Q: The target is the DNA translocase FtsK from an unclassified Endozoicomonas, possibly just one domain of it. The binder is an antibody Fv.

Target sequence: TQEQEPEETELSKLEEARQLIREQTPGEMISVRFVKDSLKVGYPKAKHIIKQMEQMGLIAASGKSFIVNGE

Starting design: VH: QVQLVQSGAEVKKPGSSVKVSCKASGGSFNKYLYSWVRQAPGQGLEWMGGIIPVPGTTNYAQKFQGRVTITADESTSTAYMELSSLRSEDTAVYYCARFLQEAGTDTLTEIWGQGTMVTVSS VL: DIQMTQSPSTLSASVGDRVTITCRASQSVNNRLAWYQQKPGKAPKLLIYKASNLQSGVPSRFSGSGSGTEFTLTISSLQPDDFATYYCQQLKRWPFTFGGGTKVEIK

Co-folded model of the target and the binder:
């Protein structure tokens, strides 16, 4: 796969993240580490993607972890 | 050890409502998905709906849409299920259950309440 | 809603028999399939989750297989404690529907 411009690469990783969450069960707990390892990104980028997923309603914070809302 | 303790058996008239409670004792409340599952006498299990207490996300099986409301009270660690417009076919044992799974692990914790018998009769 | 079709509805077997129960989903649930055992008057007990993972404390004679739309629960050598009703449940998408159940009876 070719490297894309930063904005396009971020949209691709966000779509990968959406798919990753669709594969989990609603109510399942996830961590920043799980997202980092699954998407093969660095820690700062994983944290950023997690913020985006929270804003989209895909996950919700639960202490230091996150819970899958579904969809 | 965490337990789910449900409110006691109820006898209700058709057209009324019932609200069953499910108290999580001895542990954290907000980390789990709570489901309500019913079982009519001699019948199979039927998933009714569930709640993720934070942020309060709910989902209901289509069969119960409009009649079931599931809520959670963090301060008392209690989930509730209210079923309205009761009919005789709503006679069943109502269970609450919770589960917790961490992504990337092979373990699942699932705990069931003892069940609450709701009888709907004239 | 995803429909879960479980077969057979009733199964007669003897101690020592290999027992196989199947569950079919109306659309793919990937590996998000759980199996439960239930005895009269008691809440269901989780046996298998994510299609093939054995829950802690469940005897190794129980196993699960399958993915997508077709799943199997196998009891390799039926024991007296295994006469019960078994249910599958998909956990892929809301609402988390159950199969109709399989009652395993003594022959």
């Amino acid at each position: 796969t070719q490297e894309q411009e930063p904005e396009e690469t971020e949209l691709s990783k966000l779509e990968e993240a959406r798919q990753l969450i669709r594969e989990q069960t609603p109510g399942e707990m996830i961590s920043v580490r799980f997202v980092k390892d699954s998407l093969k990104v660095g820690y700062p980028k994983a944290k950023h993607i997690i913020k985006q997923m929270e804003q989209m309603g895909l996950i919700a914070a639960s202490g230091k972890s996150f819970i899958v809302n579904g969809e | 050890q965490v337990q789910l303790v449900q409110s006691g058996a109820e006898v209700k008239k058709p057209g009324s409502s019932v609200k069953v409670s499910c108290k999580a004792s001895g542990g954290s409340f907000n980390k789990y998905l709570y489901s309500w599952v019913r079982q009519a006498p001699g019948q199979g299990l039927e998933w009714m709906g569930g709640i993720i207490p934070v942020p309060g996300t709910t989902n209901y099986a289509q069969k119960f849409q409009g009649r079931v409301t599931i809520t959670a009270d963090e301060s008392t660690s209690t989930a509730y299920m209210e079923l309205s417009s009761l009919r005789s076919e709503d006679t069943a044992v109502y269970y609450c259950a919770r589960f917790l799974q961490e992504a990337g692990t092979d373990t699942l914790t699932e705990i069931w309440g003892q069940g609450t018998m709701v009888t709907v009769s004239s | 809603d995803i429909q879960m079709t479980q077969s057979p509805s009733t199964l007669s077997a003897s101690v020592g028999d290999r027992v196989t129960i199947t569950c079919r989903a109306s659309q793919s649930v990937n590996n998000r399939l759980a199996w439960y055992q239930q005895k009269p008057g008691k809440a269901p007990k989780l046996l298998i989750y994510k299609a093939s993972n054995l829950q802690s404390g469940v005897p190794s004679r129980f196993s699960g297989s399958g993915s997508g739309t077709e799943f199997t629960l196998t009891i390799s050598s039926l024991q007296p404690d295994d006469f019960a009703t078994y249910y599958c449940q998909q956990l892929k998408r809301w609402p988390f529907t159950f199969g109709g159940g399989t009652k395993v009876e003594i022959k």

Where is the site?

A: It centres on two stretches of the target, Glu23 to Ile30 and Gly57 to Gly70, mostly strand and loop, with helical Phe34 alongside. All structures and outcomes here are computed predictions, not measurements. H: and L: mark the binder's heavy and light chains, and residues without a prefix are the target's. Numbering is sequential along each chain. Each trial modifies the incumbent, the best design so far, and is compared with it.

Q: Trial 1 changes L: arginine 32 to asparagine and L: phenylalanine 96 to proline. What happens?

A: The design is predicted to bind much more weakly. In CDR-L1, L:Arg32 hydrogen-bonds to Gln24, Thr25 and the Glu23 backbone and forms a salt bridge with Glu28. In CDR-L3, L:Phe96 rests on Pro26. Asparagine lacks arginine's reach and charge, and proline constrains the backbone, so either could be responsible. The variant has no reliable pose to inspect, and the starting design stays.

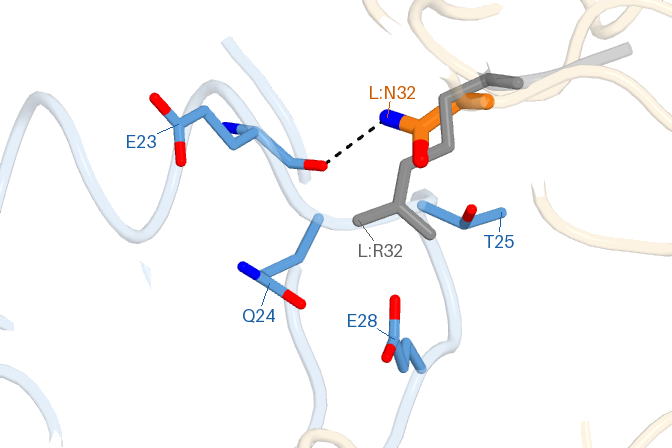
L: arginine 32 to asparagine near Glu23, Gln24, Thr25 and Glu28, with the old side chain gray, the new one orange and target residues blue. In every panel, a dashed line is a polar contact in that particular model; some don't hold up in repeat predictions, and the text doesn't count them.

Q: What about trial 2, H: isoleucine 52 to threonine with L: lysine 92 to glutamate?

A: This pair is expected to reduce affinity sharply and is dropped. H:Ile52 in CDR-H2 lies against Gly27, Ile67 and Asn69, while L:Lys92 hydrogen-bonds to the Arg22 backbone. Threonine offers less nonpolar surface, and glutamate cannot donate that hydrogen bond. The new complex is too uncertain to show which matters.

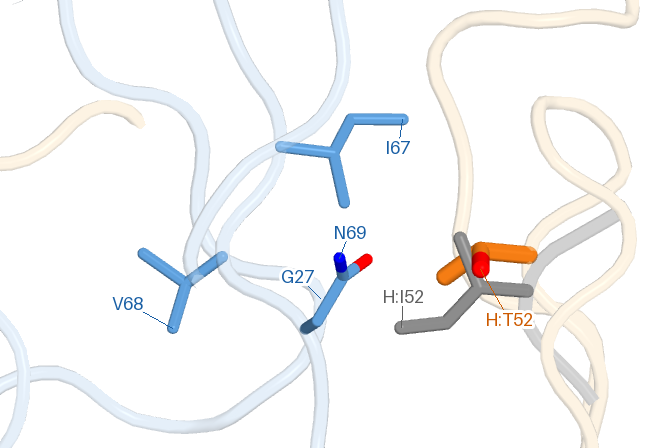
H: isoleucine 52 to threonine, with Gly27, Ile67, Val68 and Asn69.

Q: Trial 3 combines H: lysine 31 to arginine, H: phenylalanine 99 to tyrosine, L: asparagine 30 to glutamine and L: arginine 93 to leucine. How does it fare?

A: Predicted binding is about the same, so the incumbent stands. H:31 only grazes the target with either residue, and H:99 has no lasting contact. L:Gln30 loses the asparagine's hydrogen bond to Glu23, although L:Lys92 gains one to that residue's backbone. L:Leu93 gives up a salt bridge with Glu71 but also removes a positive charge near Arg22. These changes may offset each other.

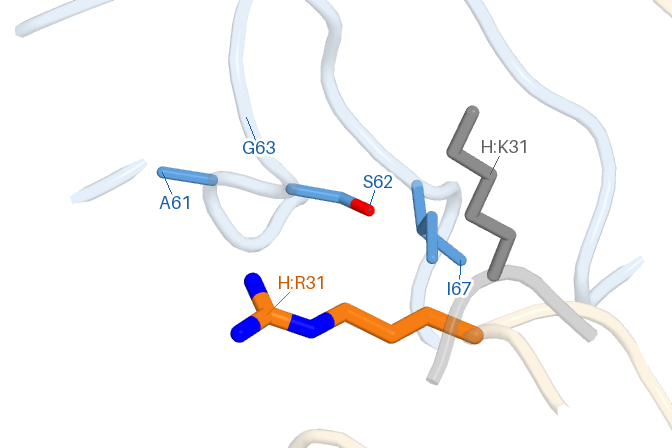
H: lysine 31 to arginine, with Ala61, Ser62, Gly63 and Ile67.

Q: Trial 4 takes H: glutamate 102 to tyrosine and H: glutamate 110 to aspartate. What is the result?

A: The design is predicted to bind more tightly and becomes the incumbent. In CDR-H3, H:Glu102 only brushes Glu28 and Met29, whereas the tyrosine packs against Met29. An aromatic ring suits methionine's flexible, sulfur-containing side chain, which may explain the gain even though H:Leu33 loses its packing on Gly27. H:110 has no steady contact before or after, but an indirect contribution remains possible.

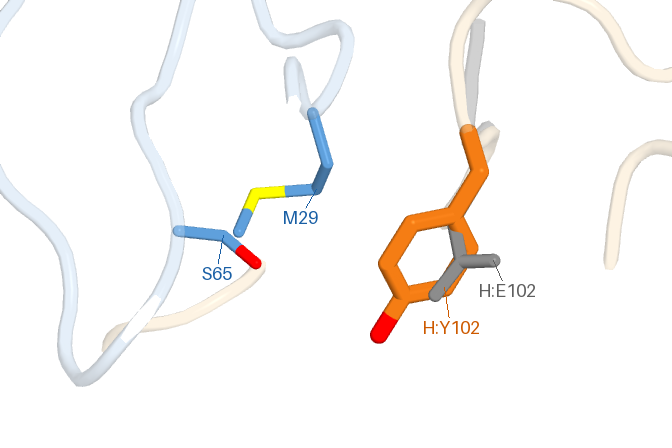
H: glutamate 102 to tyrosine, with Met29 and Ser65.

Q: And trial 5, H: proline 55 to phenylalanine with L: phenylalanine 96 to leucine?

A: These substitutions are expected to enhance affinity, and both carry forward. H:Pro55 in CDR-H2 touches Ala60 and Asn69. Phenylalanine keeps those contacts and extends over Ile59, Ile67 and Val68, a hydrophobic surface well matched to a large ring. H:Lys31 also gains contact with Ala61 and Ser62, including a hydrogen bond to the Ala61 backbone. L:Leu96 gives up the packing on Thr25 and Pro26, and H:Ile52 leaves Gly27, so the new ring is the likelier source of the gain.

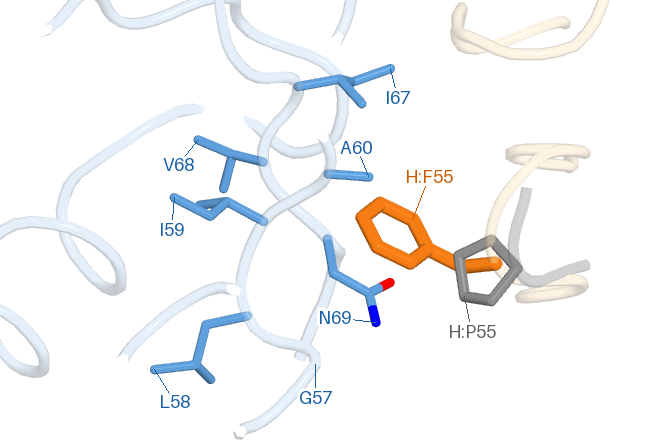
H: proline 55 to phenylalanine, with the old binder laid onto the new pose beside Ile59, Ala60, Ile67, Val68 and Asn69.

Q: In trial 6, H: tyrosine 102 goes to leucine and H: glycine 104 to isoleucine. What follows?

A: Expected affinity is essentially unchanged, and neither is kept. H:Leu102 loses the packing on Met29, and H:Ile104 finds no stable contact where glycine skimmed Phe34. H:Tyr32, H:Ile52 and H:Ala103 also lose some packing. The contacts do not explain why these losses cost so little.

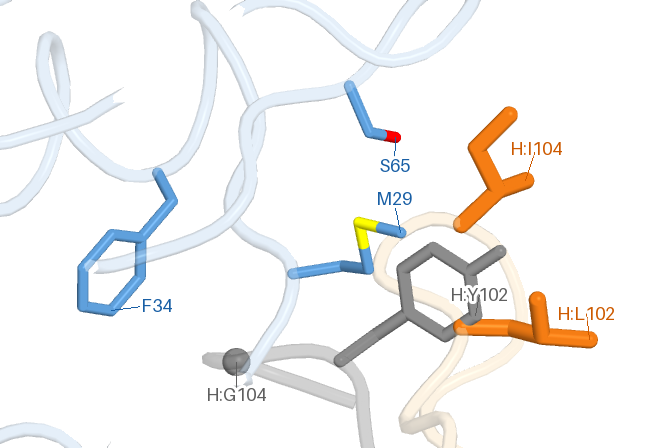
H: tyrosine 102 to leucine and H: glycine 104 to isoleucine, with Met29, Phe34 and Ser65.

Q: Trial 7 changes only H: lysine 31 to arginine. What does that do?

A: It leaves predicted binding about level, so lysine stays. At this CDR-H1 position, both residues hydrogen-bond to the Ala61 backbone and pack on Ser62, though arginine no longer packs on Ala61. Either long, basic donor appears to serve.

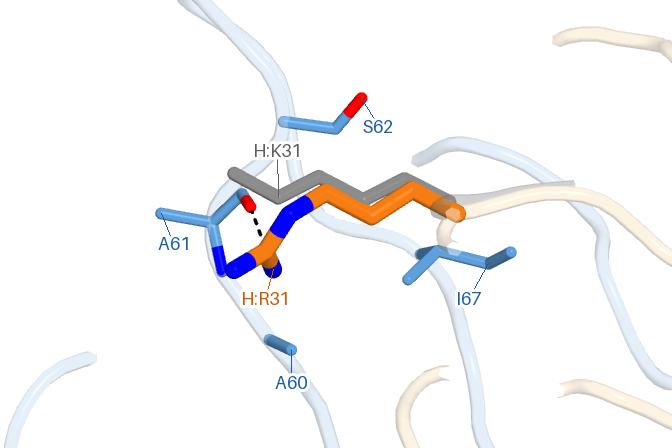
H: lysine 31 to arginine, with Ala60, Ala61, Ser62 and Ile67.

Q: Trial 8 brings H: isoleucine 52 to valine, H: tyrosine 102 to glutamate, L: leucine 91 to methionine and L: tryptophan 94 to tyrosine. How does it compare?

A: The combination is predicted to diminish binding greatly and is discarded. The shorter H:Val52 loses the packing on Pro26 and Asn69 and just reaches Ile67. H:Glu102 still contacts Met29, but puts a negative charge near Glu28, on which H:Gln101 stops packing. In CDR-L3, L:Met91 keeps the backbone hydrogen bond to Thr25 and adds packing there. L:Tyr94 retains the contacts with Pro26, Gly70 and Glu71 and adds a backbone hydrogen bond to Glu71. Suspicion thus falls on the heavy-chain substitutions, though neither is isolated.

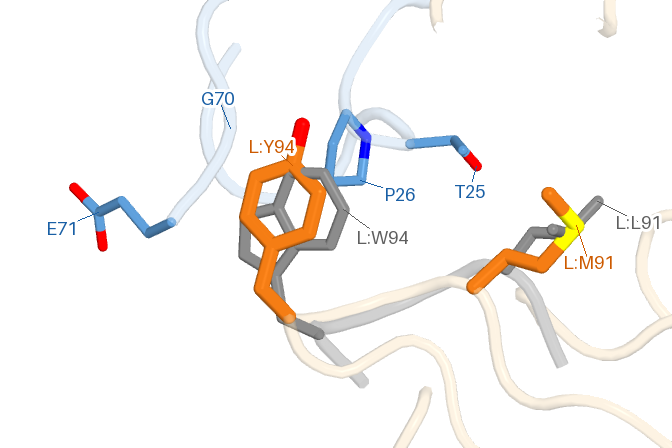
L: tryptophan 94 to tyrosine and L: leucine 91 to methionine, with Thr25, Pro26, Gly70 and Glu71.

Q: Trial 9 has H: lysine 31 to asparagine, H: isoleucine 52 to tyrosine, H: tyrosine 102 to phenylalanine and L: leucine 91 to phenylalanine. What is predicted?

A: It is predicted to bind far more weakly, and the incumbent remains. Asparagine may be too short to reach Ala61 as lysine does. Bulky rings might crowd H:52, beside Pro26 and Asn69, or L:91, beside Thr25, while H:102 loses only a hydroxyl near Met29. With no dependable pose, these explanations are conjecture.

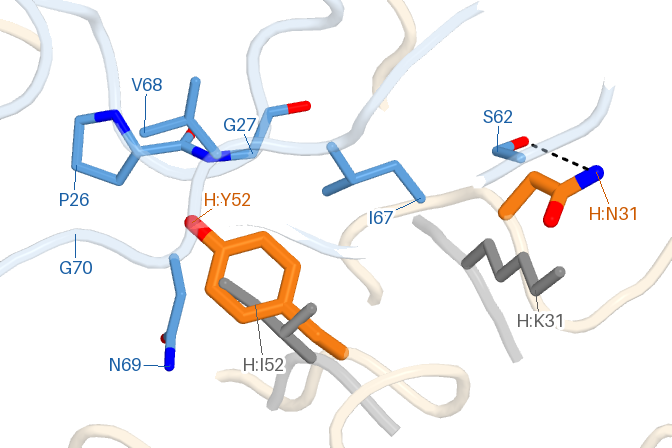
H: isoleucine 52 to tyrosine and H: lysine 31 to asparagine, with Pro26, Gly27, Ser62, Ile67 and Asn69.

Q: What comes of trial 10, H: leucine 33 to methionine?

A: This substitution is predicted to boost binding and is adopted. H:Leu33 in CDR-H1 sits at the edge of contact with Pro26, Gly27 and Ile67, whereas methionine packs on Gly27. Glycine leaves its backbone exposed, and a longer, unbranched side chain can plausibly settle against it. New hydrogen bonds link the H:Lys31 backbone to Ser62 and L:Lys92 to the Glu23 backbone. The gain comes despite losing the L:Lys50 salt bridge with Glu28 and some packing on Val68 and Gly70.

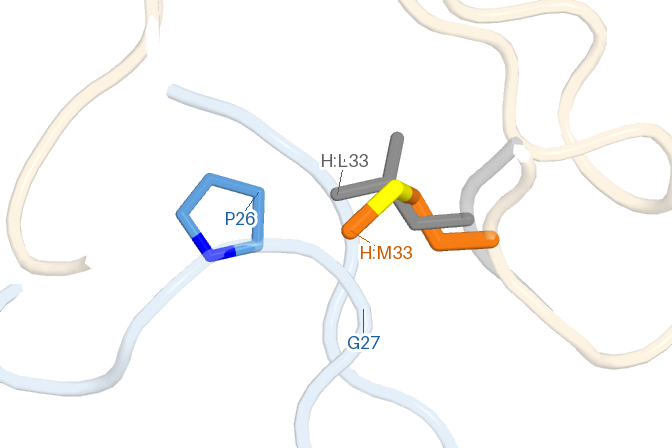
H: leucine 33 to methionine, with Pro26 and Gly27.

Q: Trial 11 changes H: tyrosine 102 to arginine and L: leucine 96 to lysine. What is the effect?

A: The pair is expected to reduce affinity and is not retained. Arginine trades the packing on Met29 for glancing contact with it and Glu28, forming no salt bridge. L:Lys96, like leucine, hardly reaches Thr25, and brings a charge near Pro26 with no evident partner. Either change could contribute.

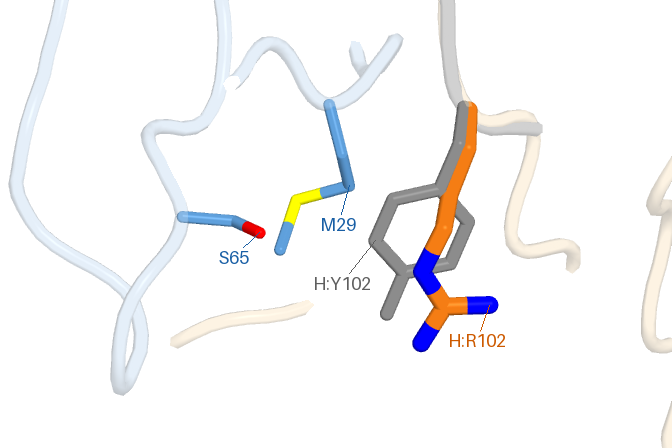
H: tyrosine 102 to arginine, with Met29 and Ser65.

Q: Trial 12 combines H: phenylalanine 55 to arginine, H: tyrosine 102 to arginine, H: alanine 103 to threonine and L: leucine 91 to glutamine. How does it do?

A: Much weaker binding is predicted, so it is set aside. Charged residues replace the rings that cover Ile59, Ile67 and Met29. Threonine adds a branch where H:Ala103 fits against Glu28 and Phe34 and pairs with the Met29 backbone. L:91 bonds to Thr25 through its backbone, which glutamine could in principle preserve. No trustworthy pose emerges to separate these effects.

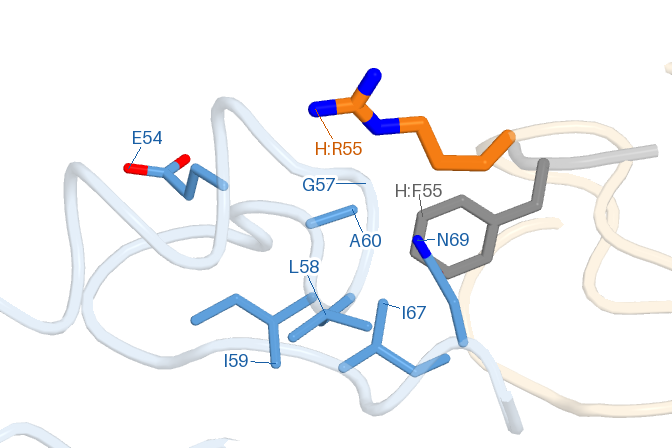
H: phenylalanine 55 to arginine, with Ile59, Ala60, Ile67 and Asn69.

Q: Trial 13 takes H: leucine 100 to threonine, H: aspartate 106 to proline, H: threonine 107 to glycine and L: leucine 96 to phenylalanine. What happens?

A: The design is predicted to bind more tightly and becomes the incumbent. H:Thr100 keeps leucine's packing on Met29, the restored L:Phe96 packs on Thr25, which leucine scarcely reached, and H:Ala103 gains contact with Ile30. H:106 and H:107 have no steady target contact in either form, but proline and glycine could favor a useful CDR-H3 shape. The credit belongs to the set.

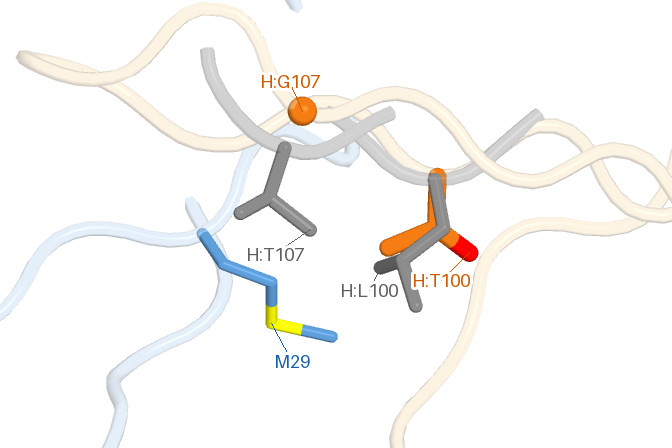
H: leucine 100 to threonine and H: threonine 107 to glycine, with Met29.

Q: What about trial 14, with H: lysine 31 to glycine, H: tyrosine 34 to phenylalanine, H: phenylalanine 55 to threonine and L: tryptophan 94 to phenylalanine?

A: Together they are predicted to diminish binding, and none carries forward. H:Thr55 hydrogen-bonds to Asn69 but uncovers Ile59, Ala60 and Ile67, and neighbouring H:Ile52 and H:Thr57 lose packing too. H:Gly31 keeps the backbone hydrogen bond to Ser62 but loses lysine's other contacts. L:Phe94 still rests on Pro26, and H:34 remains out of steady contact. The missing side-chain bulk at H:55 and H:31 is the likeliest cause.

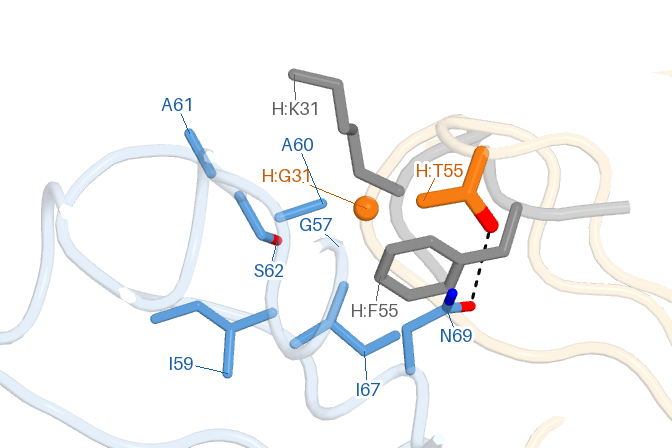
H: phenylalanine 55 to threonine and H: lysine 31 to glycine, with Ile59, Ala60, Ala61, Ser62, Ile67 and Asn69.

Q: Trial 15 changes H: tyrosine 102 to leucine alone. What is the outcome?

A: It is expected to reduce affinity, so tyrosine stays. Leucine still packs on Met29 and L:Trp94 gains contact with Gly70, but H:Ala103 loses its backbone hydrogen bond to Glu28. The ring may help position this part of CDR-H3. Since leucine was tolerated alongside H:Ile104 in trial 6, that advantage seems to depend on the surrounding sequence.

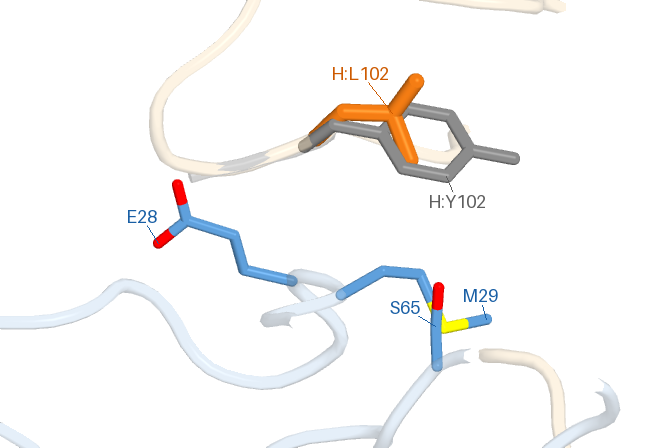
H: tyrosine 102 to leucine, with Glu28, Met29 and Ser65.

Q: Which design is best overall?

A: The one from trial 13, which is predicted to bind far more tightly than the start and has a confidently modelled interface. It carries H:Met33, H:Phe55, H:Thr100, H:Tyr102, H:Pro106, H:Gly107 and H:Asp110, with the light chain back at its starting sequence.

Final design: VH: QVQLVQSGAEVKKPGSSVKVSCKASGGSFNKYMYSWVRQAPGQGLEWMGGIIPVFGTTNYAQKFQGRVTITADESTSTAYMELSSLRSEDTAVYYCARFTQYAGTPGLTDIWGQGTMVTVSS VL: DIQMTQSPSTLSASVGDRVTITCRASQSVNNRLAWYQQKPGKAPKLLIYKASNLQSGVPSRFSGSGSGTEFTLTISSLQPDDFATYYCQQLKRWPFTFGGGTKVEIK

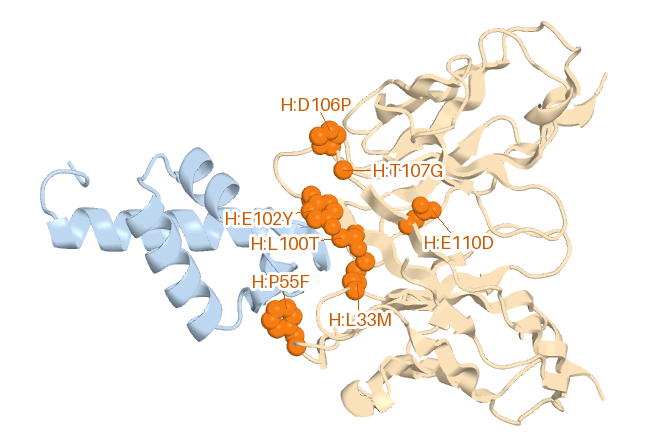
The whole final complex, with the target pale blue, the binder pale orange and side chains that differ from the start as orange spheres.

Q: What does this target want from a binder?

A: The predictions favor backbone pairing with Met29 through H:Gln101 and H:Ala103, with H:Tyr32, H:Thr100 and H:Tyr102 packed around that methionine. They favor a large hydrophobic ring at H:55 over Ile59, Ala60 and Ile67, methionine at H:33 against Gly27, and a long, basic donor at H:31 for the Ala61 backbone. On the light chain, the favored design keeps L:Arg32 against Thr25 and Glu28, and aromatic rings at L:94 and L:96 beside Pro26 and Thr25.

The predictions argue against charged or small polar replacements for the rings at H:55 and H:102, and for keeping H:Ile52, since every design that altered it fared far worse. Those warnings come from combined substitutions, so they are less certain than the isolated preferences for H:Met33 and, in the final sequence, H:Tyr102.